# Mutating a minibinder against a nuclear transport factor 2 family protein

The target is a nuclear transport factor 2 family protein from Streptomyces.

Target sequence: MTETQSRTVQKTGEAPGWVTELYACFDRMDQEAMLAHFSDDARIRFGNSEPTVGPEEIRVRFAATADTIRRTAHTFTQVWESNGWAMLLADVEYTCHNEKVMSLPAATVLHRRADGLIDDMQVFVDVTPLFAP

Starting binder sequence: ESYIEELRRLLRRAKDKGDTSEVVELFRRLAEYFRERGDDDMIRFLEILFRAWFNNSNFEVVLGDLRQILRFIERQ

In silico complex, binder last:
Amino acid sequence: MTETQSRTVQKTGEAPGWVTELYACFDRMDQEAMLAHFSDDARIRFGNSEPTVGPEEIRVRFAATADTIRRTAHTFTQVWESNGWAMLLADVEYTCHNEKVMSLPAATVLHRRADGLIDDMQVFVDVTPLFAP
Amino acid sequence: ESYIEELRRLLRRAKDKGDTSEVVELFRRLAEYFRERGDDDMIRFLEILFRAWFNNSNFEVVLGDLRQILRFIERQ
Repeated sequence: MTETQSRTVQKTGEAPGWVTELYACFDRMDQEAMLAHFSDDARIRFGNSEPTVGPEEIRVRFAATADTIRRTAHTFTQVWESNGWAMLLADVEYTCHNEKVMSLPAATVLHRRADGLIDDMQVFVDVTPLFAP
Repeated sequence: ESYIEELRRLLRRAKDKGDTSEVVELFRRLAEYFRERGDDDMIRFLEILFRAWFNNSNFEVVLGDLRQILRFIERQ
């Protein structure tokens, strides 16, 4: 029986530890540490683009992002969790290689398997301002 | 409560009809629901999600995400 306690979405002053650990990898642009959080069949979707599936496709997408972005800093405003699913609300500061710095809001929906690996992730962010001249 | 059941019914209708106007109405109803509760975080989440949806015609993805939001609502 997969009884995970159904939880009311909890508003705290801190993100859960697994969120902090995952996004530390993203923030420092650490490709291999990031990939260790995903299952071999993981799907990541940015906005409405076609999903990237599996570690090789995800690595390519991350490398393309890393060409522009030197680092990020996620500040989580809220995390909702229920039955392996999570919704994450954050303000993300981007520092680009060309020294541009700006913050953009991001919303994420993801699923974690019982073993803690992410197999489904969709990130909603409008990065248009980041790439404006 | 009865408002949640109405939202669930709207979601089913939007999926069955493939009608984007039903999805916009669902967003409006969800935002109003959370506004009445003073849940600024969820309103902000919905705004970000809707902005991403507006730039894309993938109807089924948007419905899937709204379904997850309803599940979170039901557990409060």

Nothing here was measured: every structure and every effect on binding is a computed prediction.

## D65A

Q: Is the D65A mutant predicted to bind the target more tightly than the starting design?

A: Yes, it is. In the binder's fourth helix, Asp65 lies against target Phe124, and alanine keeps that contact. Removing a charge beside an aromatic ring probably makes burial easier. Binder Phe45 also gains target Leu89, though some contacts elsewhere lapse. This mutant becomes the parent sequence, on which further mutations are made.

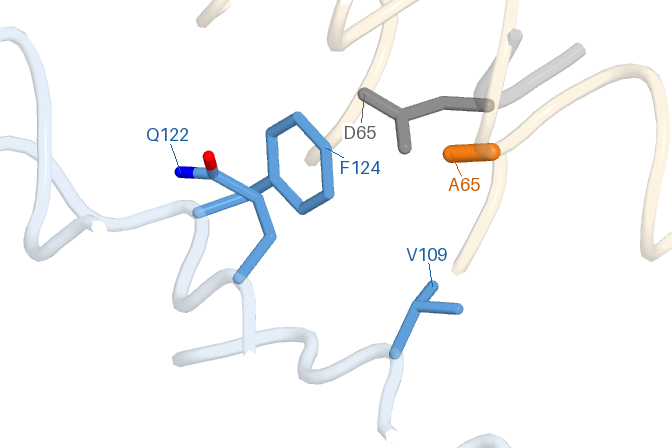
D65A near target Val109, Gln122 and Phe124, with the old side chain gray, the new one orange and target residues blue. In every panel, a dashed line is a polar contact in that particular model; the description keeps to bonds found in a majority of the models.

## R51H

Q: Does R51H impair predicted binding?

A: No, binding is left about intact. Neither arginine nor histidine at this third-helix position holds a steady contact with the target, so there is apparently little to lose. The parent sequence keeps Arg51.

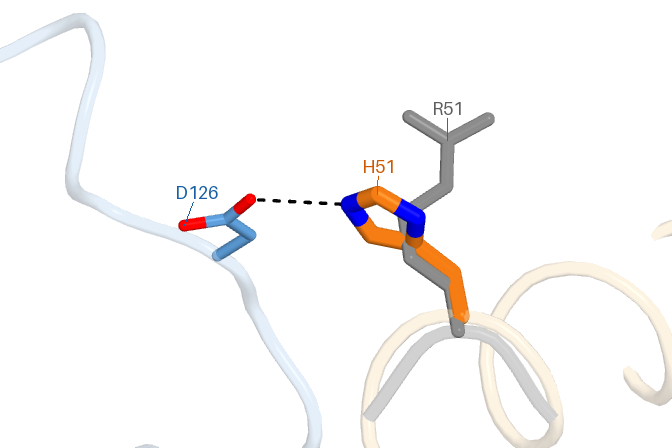
R51H with target Asp126.

## A52R and S57D

Q: Evaluate A52R with S57D: better, worse or equivalent?

A: A far worse binder in the prediction, and it is dropped. Binder Ala52, in the third helix, rests on target Phe124, while loop residue Ser57 has no lasting contact. The mutant cannot be placed reliably on the target. A long, charged arginine may not fit where a methyl group did, but S57D could also contribute.

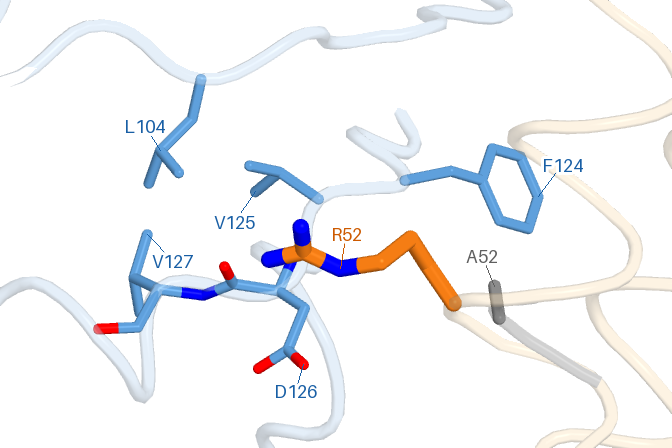
A52R laid onto the earlier pose, near target Leu104, Phe124, Val125, Asp126 and Val127.

## F72A and Q76V

Q: Do F72A and Q76V leave modelled binding unchanged?

A: No, binding goes down. Phe72, in the binder's fourth helix, covers target Trp80 and Met87, whereas alanine only grazes target Val9. The binder's last residue has no steady contact as glutamine or valine. Lost hydrophobic packing at 72 is therefore the likelier cause, and neither mutation is kept.

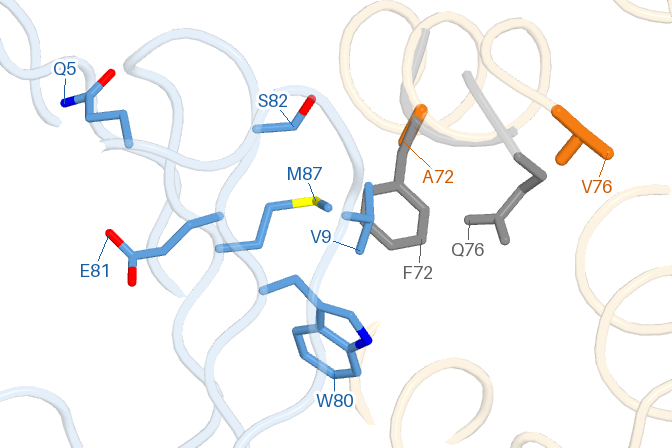
F72A and Q76V, with target Gln5, Val9, Trp80, Glu81, Ser82 and Met87.

## F45M and L49Y

Q: If we make F45M and L49Y, do we lose predicted affinity?

A: Yes, affinity falls. From the binder's third helix, Phe45 reaches target Trp80, Met87, Leu88, Leu89, Ala107 and Val109, a hydrophobic patch on the strands. Methionine loses Leu88 and Val109. A helical turn away, replacing Leu49 with tyrosine preserves contact with target Phe124 and adds Ala107 and Val109. A flexible methionine may fill the patch less well than a ring, or tyrosine may crowd it. Both are discarded.

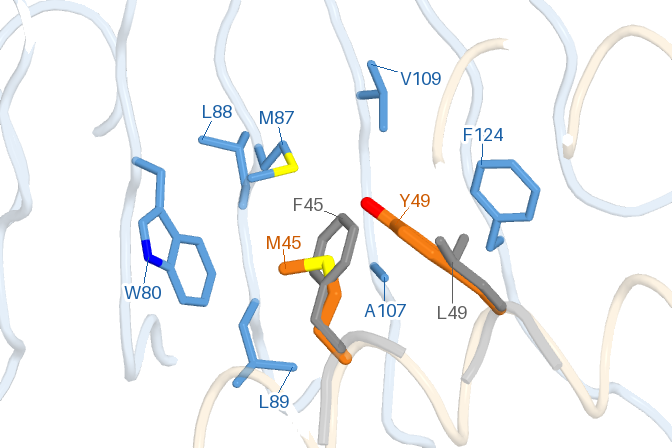
F45M and L49Y, with target Trp80, Met87, Leu88, Leu89, Ala107, Val109 and Phe124.

## A52Y and F72S

Q: Is the mutant with A52Y and F72S expected to bind more tightly than the parent sequence?

A: No, predicted binding is far weaker, with no dependable binding arrangement. Tyrosine adds bulk where binder Ala52 meets target Phe124, and small, polar serine removes the ring that covered target Trp80 and Met87. Either could be damaging, and the pair is set aside.

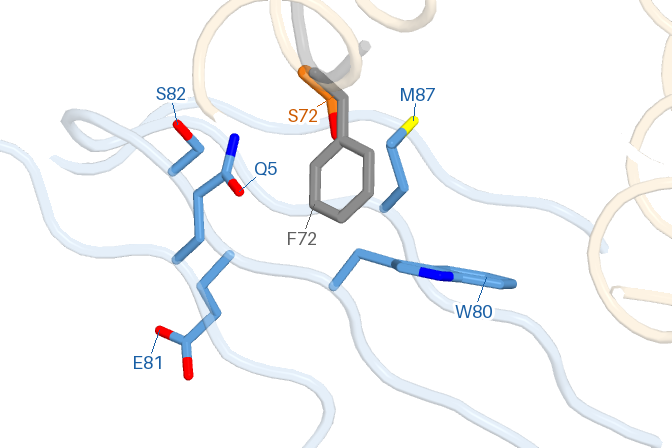
F72S laid onto the earlier pose, near target Gln5, Trp80, Glu81, Ser82 and Met87.

## D41N and R71D

Q: Do D41N and R71D impair predicted binding?

A: No, they improve it. Like Asp41, asparagine in the binder's third helix hydrogen-bonds to target Gln78 and packs against Gln78, Trp80 and Leu89. A neutral amide may sit more comfortably beside those hydrophobic residues. Position 71, in the fourth helix, has no steady contact before or after, while binder Asn56 gains a backbone hydrogen bond to target Asn48. The credit cannot be divided, and both mutations join the parent sequence.

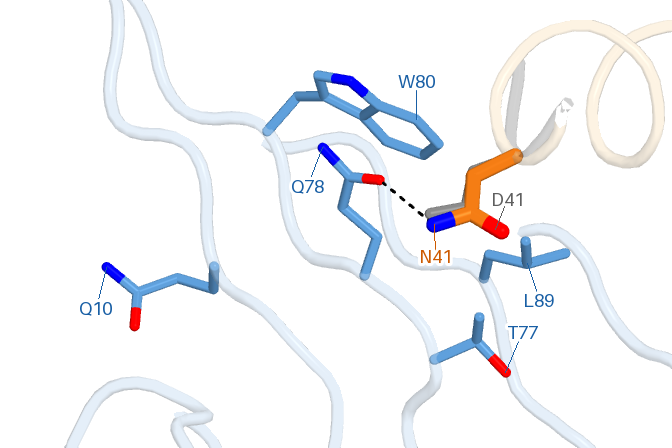
D41N with target Gln10, Thr77, Gln78, Trp80 and Leu89.

## F72Y

Q: Evaluate F72Y: better, worse or equivalent?

A: Roughly equivalent, by prediction. Tyrosine keeps the packing of binder Phe72 on target Trp80 and Met87, and trades target Ser82 for Arg7. The ring seems to do the same job with or without a hydroxyl. Phe72 stays.

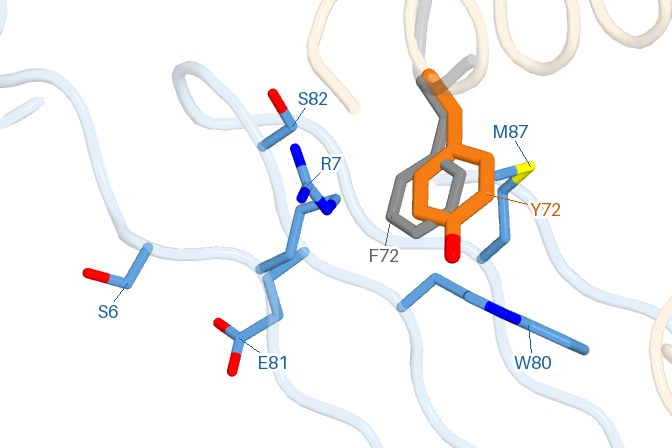
F72Y with target Ser6, Arg7, Trp80, Glu81, Ser82 and Met87.

## I48E

Q: Does I48E leave modelled binding unchanged?

A: No, binding drops steeply. Ile48, in the binder's third helix, lies against target Pro105, Ala106, Ala107 and Phe124, and with glutamate no convincing complex emerges. These nonpolar side chains probably offer a carboxylate nothing to replace the water it must shed. Ile48 is retained.

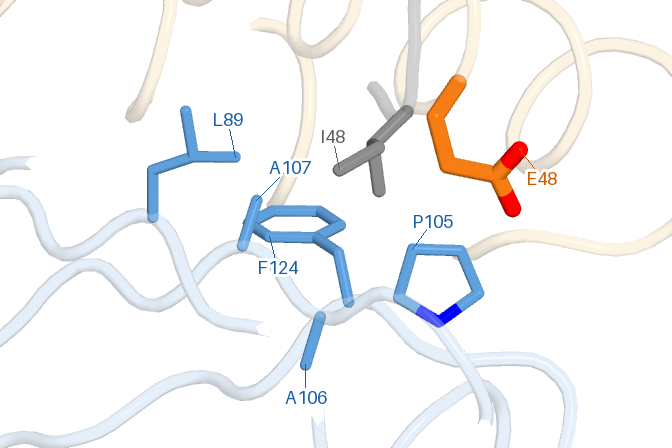
I48E laid onto the earlier pose, near target Leu89, Pro105, Ala106, Ala107 and Phe124.

## F45N and S57L

Q: If we make F45N and S57L, do we lose predicted affinity?

A: Yes, a great deal, and the binder's position becomes uncertain. Its Ser57 only brushes target Asn48, whereas its Phe45 spans the patch around target Met87 and Ala107. A small, polar asparagine at 45 is the stronger suspect, although the pair does not isolate it. Neither goes forward.

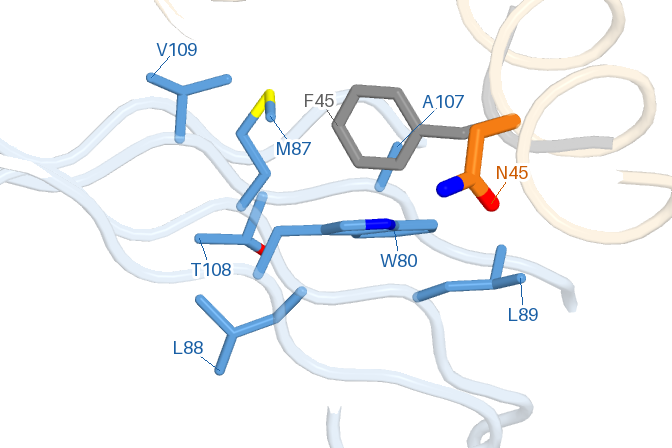
F45N laid onto the earlier pose, near target Trp80, Met87, Leu88, Leu89, Ala107, Thr108 and Val109.

## F45H and I69M

Q: Is the mutant with F45H and I69M predicted to bind more tightly than the parent sequence?

A: No, far more weakly. Binder Phe45 and Ile69, the latter in the fourth helix, both pack on target Met87. The mutant adopts a different pose in which neither replacement touches the target steadily, suggesting that the hydrophobic anchor has been disrupted. The parent sequence stands.

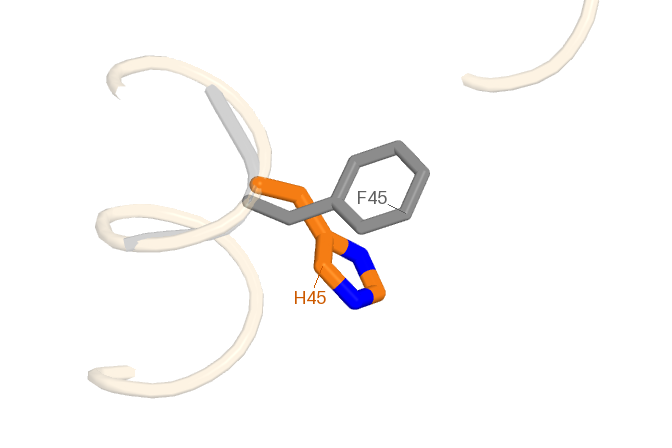
F45H with the old binder laid onto the new pose, where no target residue is close enough to draw.

## F45H

Q: Does F45H alone impair predicted binding?

A: Yes, severely, so I69M is not needed to explain the previous loss. No trustworthy pose is found. Histidine is aromatic, but smaller and more polar than phenylalanine, so the target's patch appears to need hydrophobic bulk as well as a flat shape. The binder keeps Phe45.

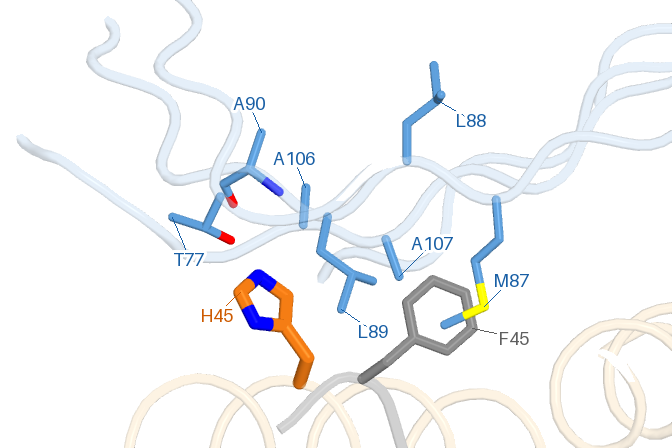
F45H with target Thr77, Met87, Leu88, Leu89, Ala90, Ala106 and Ala107.

## N58E

Q: Evaluate N58E: better, worse or equivalent?

A: About equivalent in the model. Binder loop residue Asn58 makes a backbone hydrogen bond to target Asn48, while glutamate instead forms a salt bridge with target Arg45. Binder Asn56 also loses its bond to Asn48, so gains and losses may cancel. The mutation is not adopted.

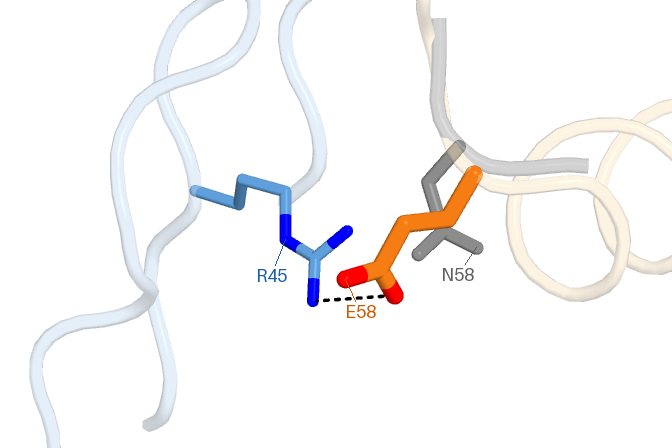
N58E with target Arg45.

## N41Y and R44I

Q: Do N41Y and R44I leave modelled binding unchanged?

A: No, it falls sharply, and the pose shifts. Binder Tyr41 keeps target Trp80 but loses Leu89 and the hydrogen bond to Gln78. In the same helix, Arg44 packs on target Leu89 and forms a salt bridge with Asp91, whereas isoleucine scarcely reaches Trp80. Binder Ala52 also leaves target Phe124. Added hydrophobicity seems a poor substitute for these polar pairings, and both mutations are dropped.

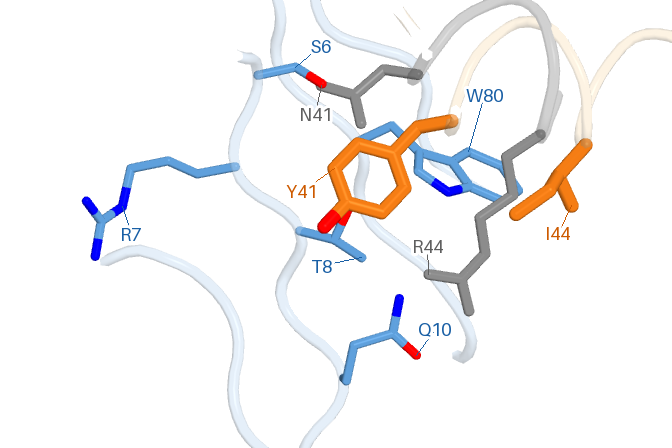
N41Y and R44I with the old binder laid onto the new pose, near target Ser6, Arg7, Thr8, Gln10 and Trp80.

## M42E and N55D

Q: If we make M42E and N55D, do we lose predicted affinity?

A: Yes, heavily, and the mutant finds no settled place on the target. Binder Met42 lies against target Trp80, while Asn55, at the far end of the third helix, has no steady contact. A charge pressed against tryptophan is the more plausible culprit, though neither mutation is tested alone. Neither is kept.

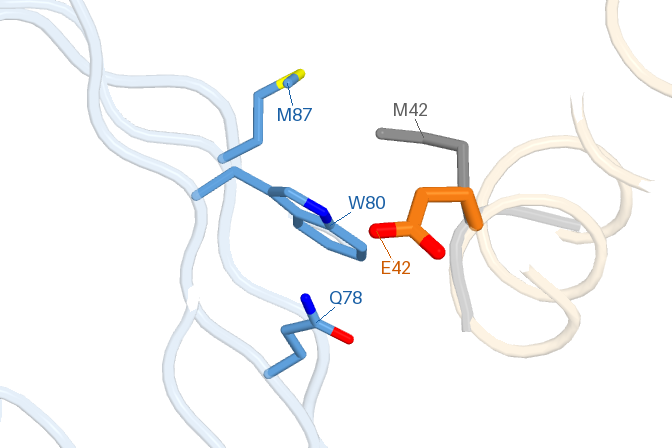
M42E laid onto the earlier pose, near target Gln78, Trp80 and Met87.

## R44K

Q: Is the R44K mutant expected to bind more tightly than the parent sequence?

A: No, predicted binding is essentially unchanged. Lysine reproduces both roles of binder Arg44, packing on target Leu89 and pairing with Asp91. Either long, positive side chain appears to serve, and arginine remains.

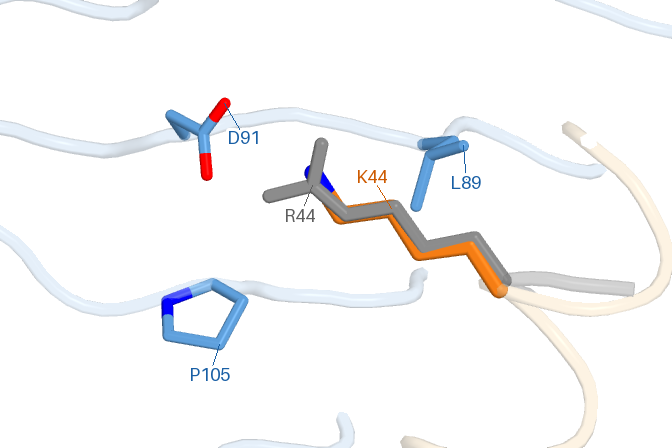
R44K with target Leu89, Asp91 and Pro105.

## Q68V and F72I

Q: Do Q68V and F72I impair predicted binding?

A: No, they improve it, with a shift in pose. In the binder's fourth helix, Gln68 touches target Trp85 and Val109, whereas valine lies against Trp80, Glu81, Ser82, Trp85 and Met87. Ile72 keeps only Trp80 from the phenylalanine's contacts, so valine seems to take over part of the ring's territory.

Elsewhere, binder Met42 gains target Met87, Val61 gains Trp85, and Asn58 hydrogen-bonds to Asp120, while binder Ile48 loses target Pro105 and Ala106. The gain belongs to the pair, and both enter the parent sequence.

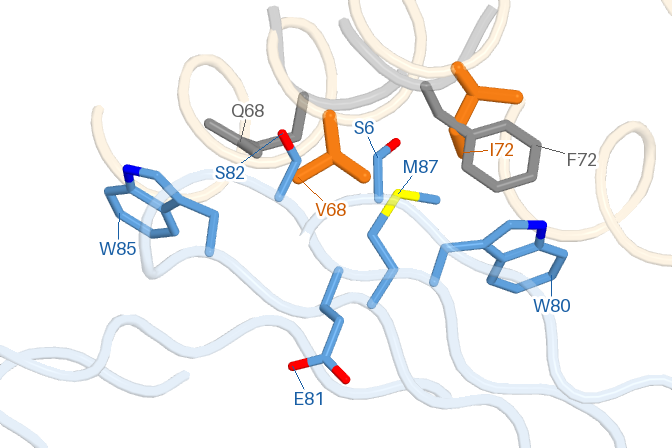
Q68V and F72I with the old binder laid onto the new pose, near target Ser6, Trp80, Glu81, Ser82, Trp85 and Met87.

## R44K and R75E

Q: Evaluate R44K with R75E: better, worse or equivalent?

A: Predicted to be about equivalent. Binder Lys44 packs on target Leu89 just as arginine does. At the end of the binder's fourth helix, Arg75 touches target Ser6, while glutamate only skims Arg7. This edge of the interface seems to tolerate either charge. The parent sequence is unchanged.

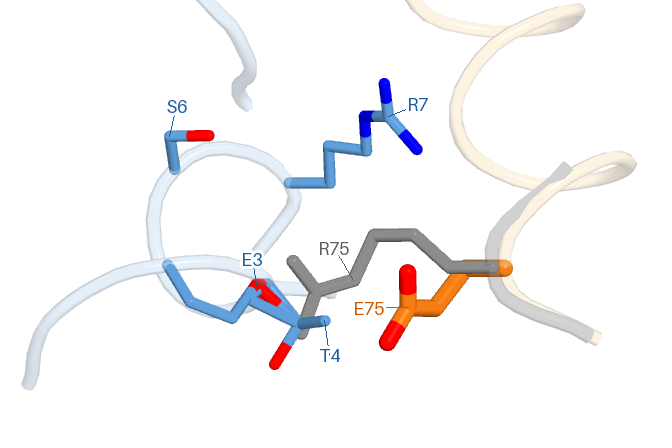
R75E with target Glu3, Thr4, Ser6 and Arg7.

## The final design

The best design carries D41N, D65A, Q68V, R71D and F72I. It is predicted to bind far better than the starting design, and its interface is modelled with confidence.

Final binder sequence: ESYIEELRRLLRRAKDKGDTSEVVELFRRLAEYFRERGDDNMIRFLEILFRAWFNNSNFEVVLGALRVILDIIERQ

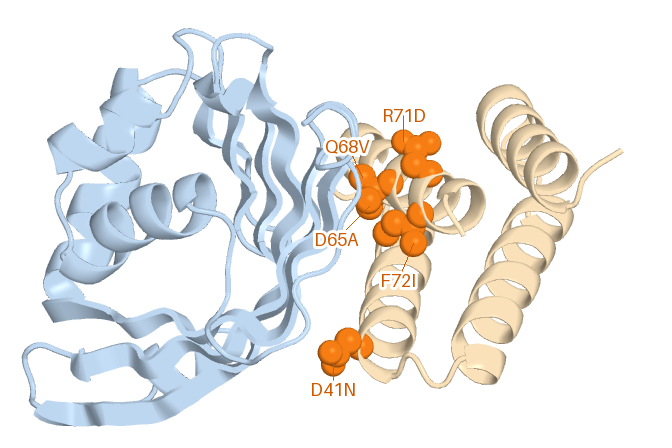
The final complex, with the target pale blue, the binder pale orange and side chains that differ from the start as orange spheres.

## What this target wants

The predictions favor hydrophobic cover for the target's strands, especially Trp80, Trp85, Met87, Leu89, Ala107, Val109 and Phe124. On the binder's third helix, they favor phenylalanine at 45 and the nonpolar Met42 and Ile48, with a small residue at 52. On the fourth, they favor alanine over aspartate at 65, and valine at 68 paired with isoleucine at 72. With Gln68, either phenylalanine or tyrosine serves at 72.

Around that core, the final model has hydrogen bonds from binder Asn41 to target Gln78, Ser57 to Asn48, Asn58 to Asp120, and Asp71 to Ser82 and Asn83. Binder position 44 accepts arginine or lysine, and the mutations tried at 51, 58 and 75 make little difference.

The clearest things to avoid are histidine at 45 and glutamate at 48, each of which alone sharply weakens predicted binding. Paired mutations also argue, less conclusively, against methionine or asparagine at 45, a charge at 42, bulk at 52, very small residues at 72, and giving up the polar side chains at 41 and 44 together.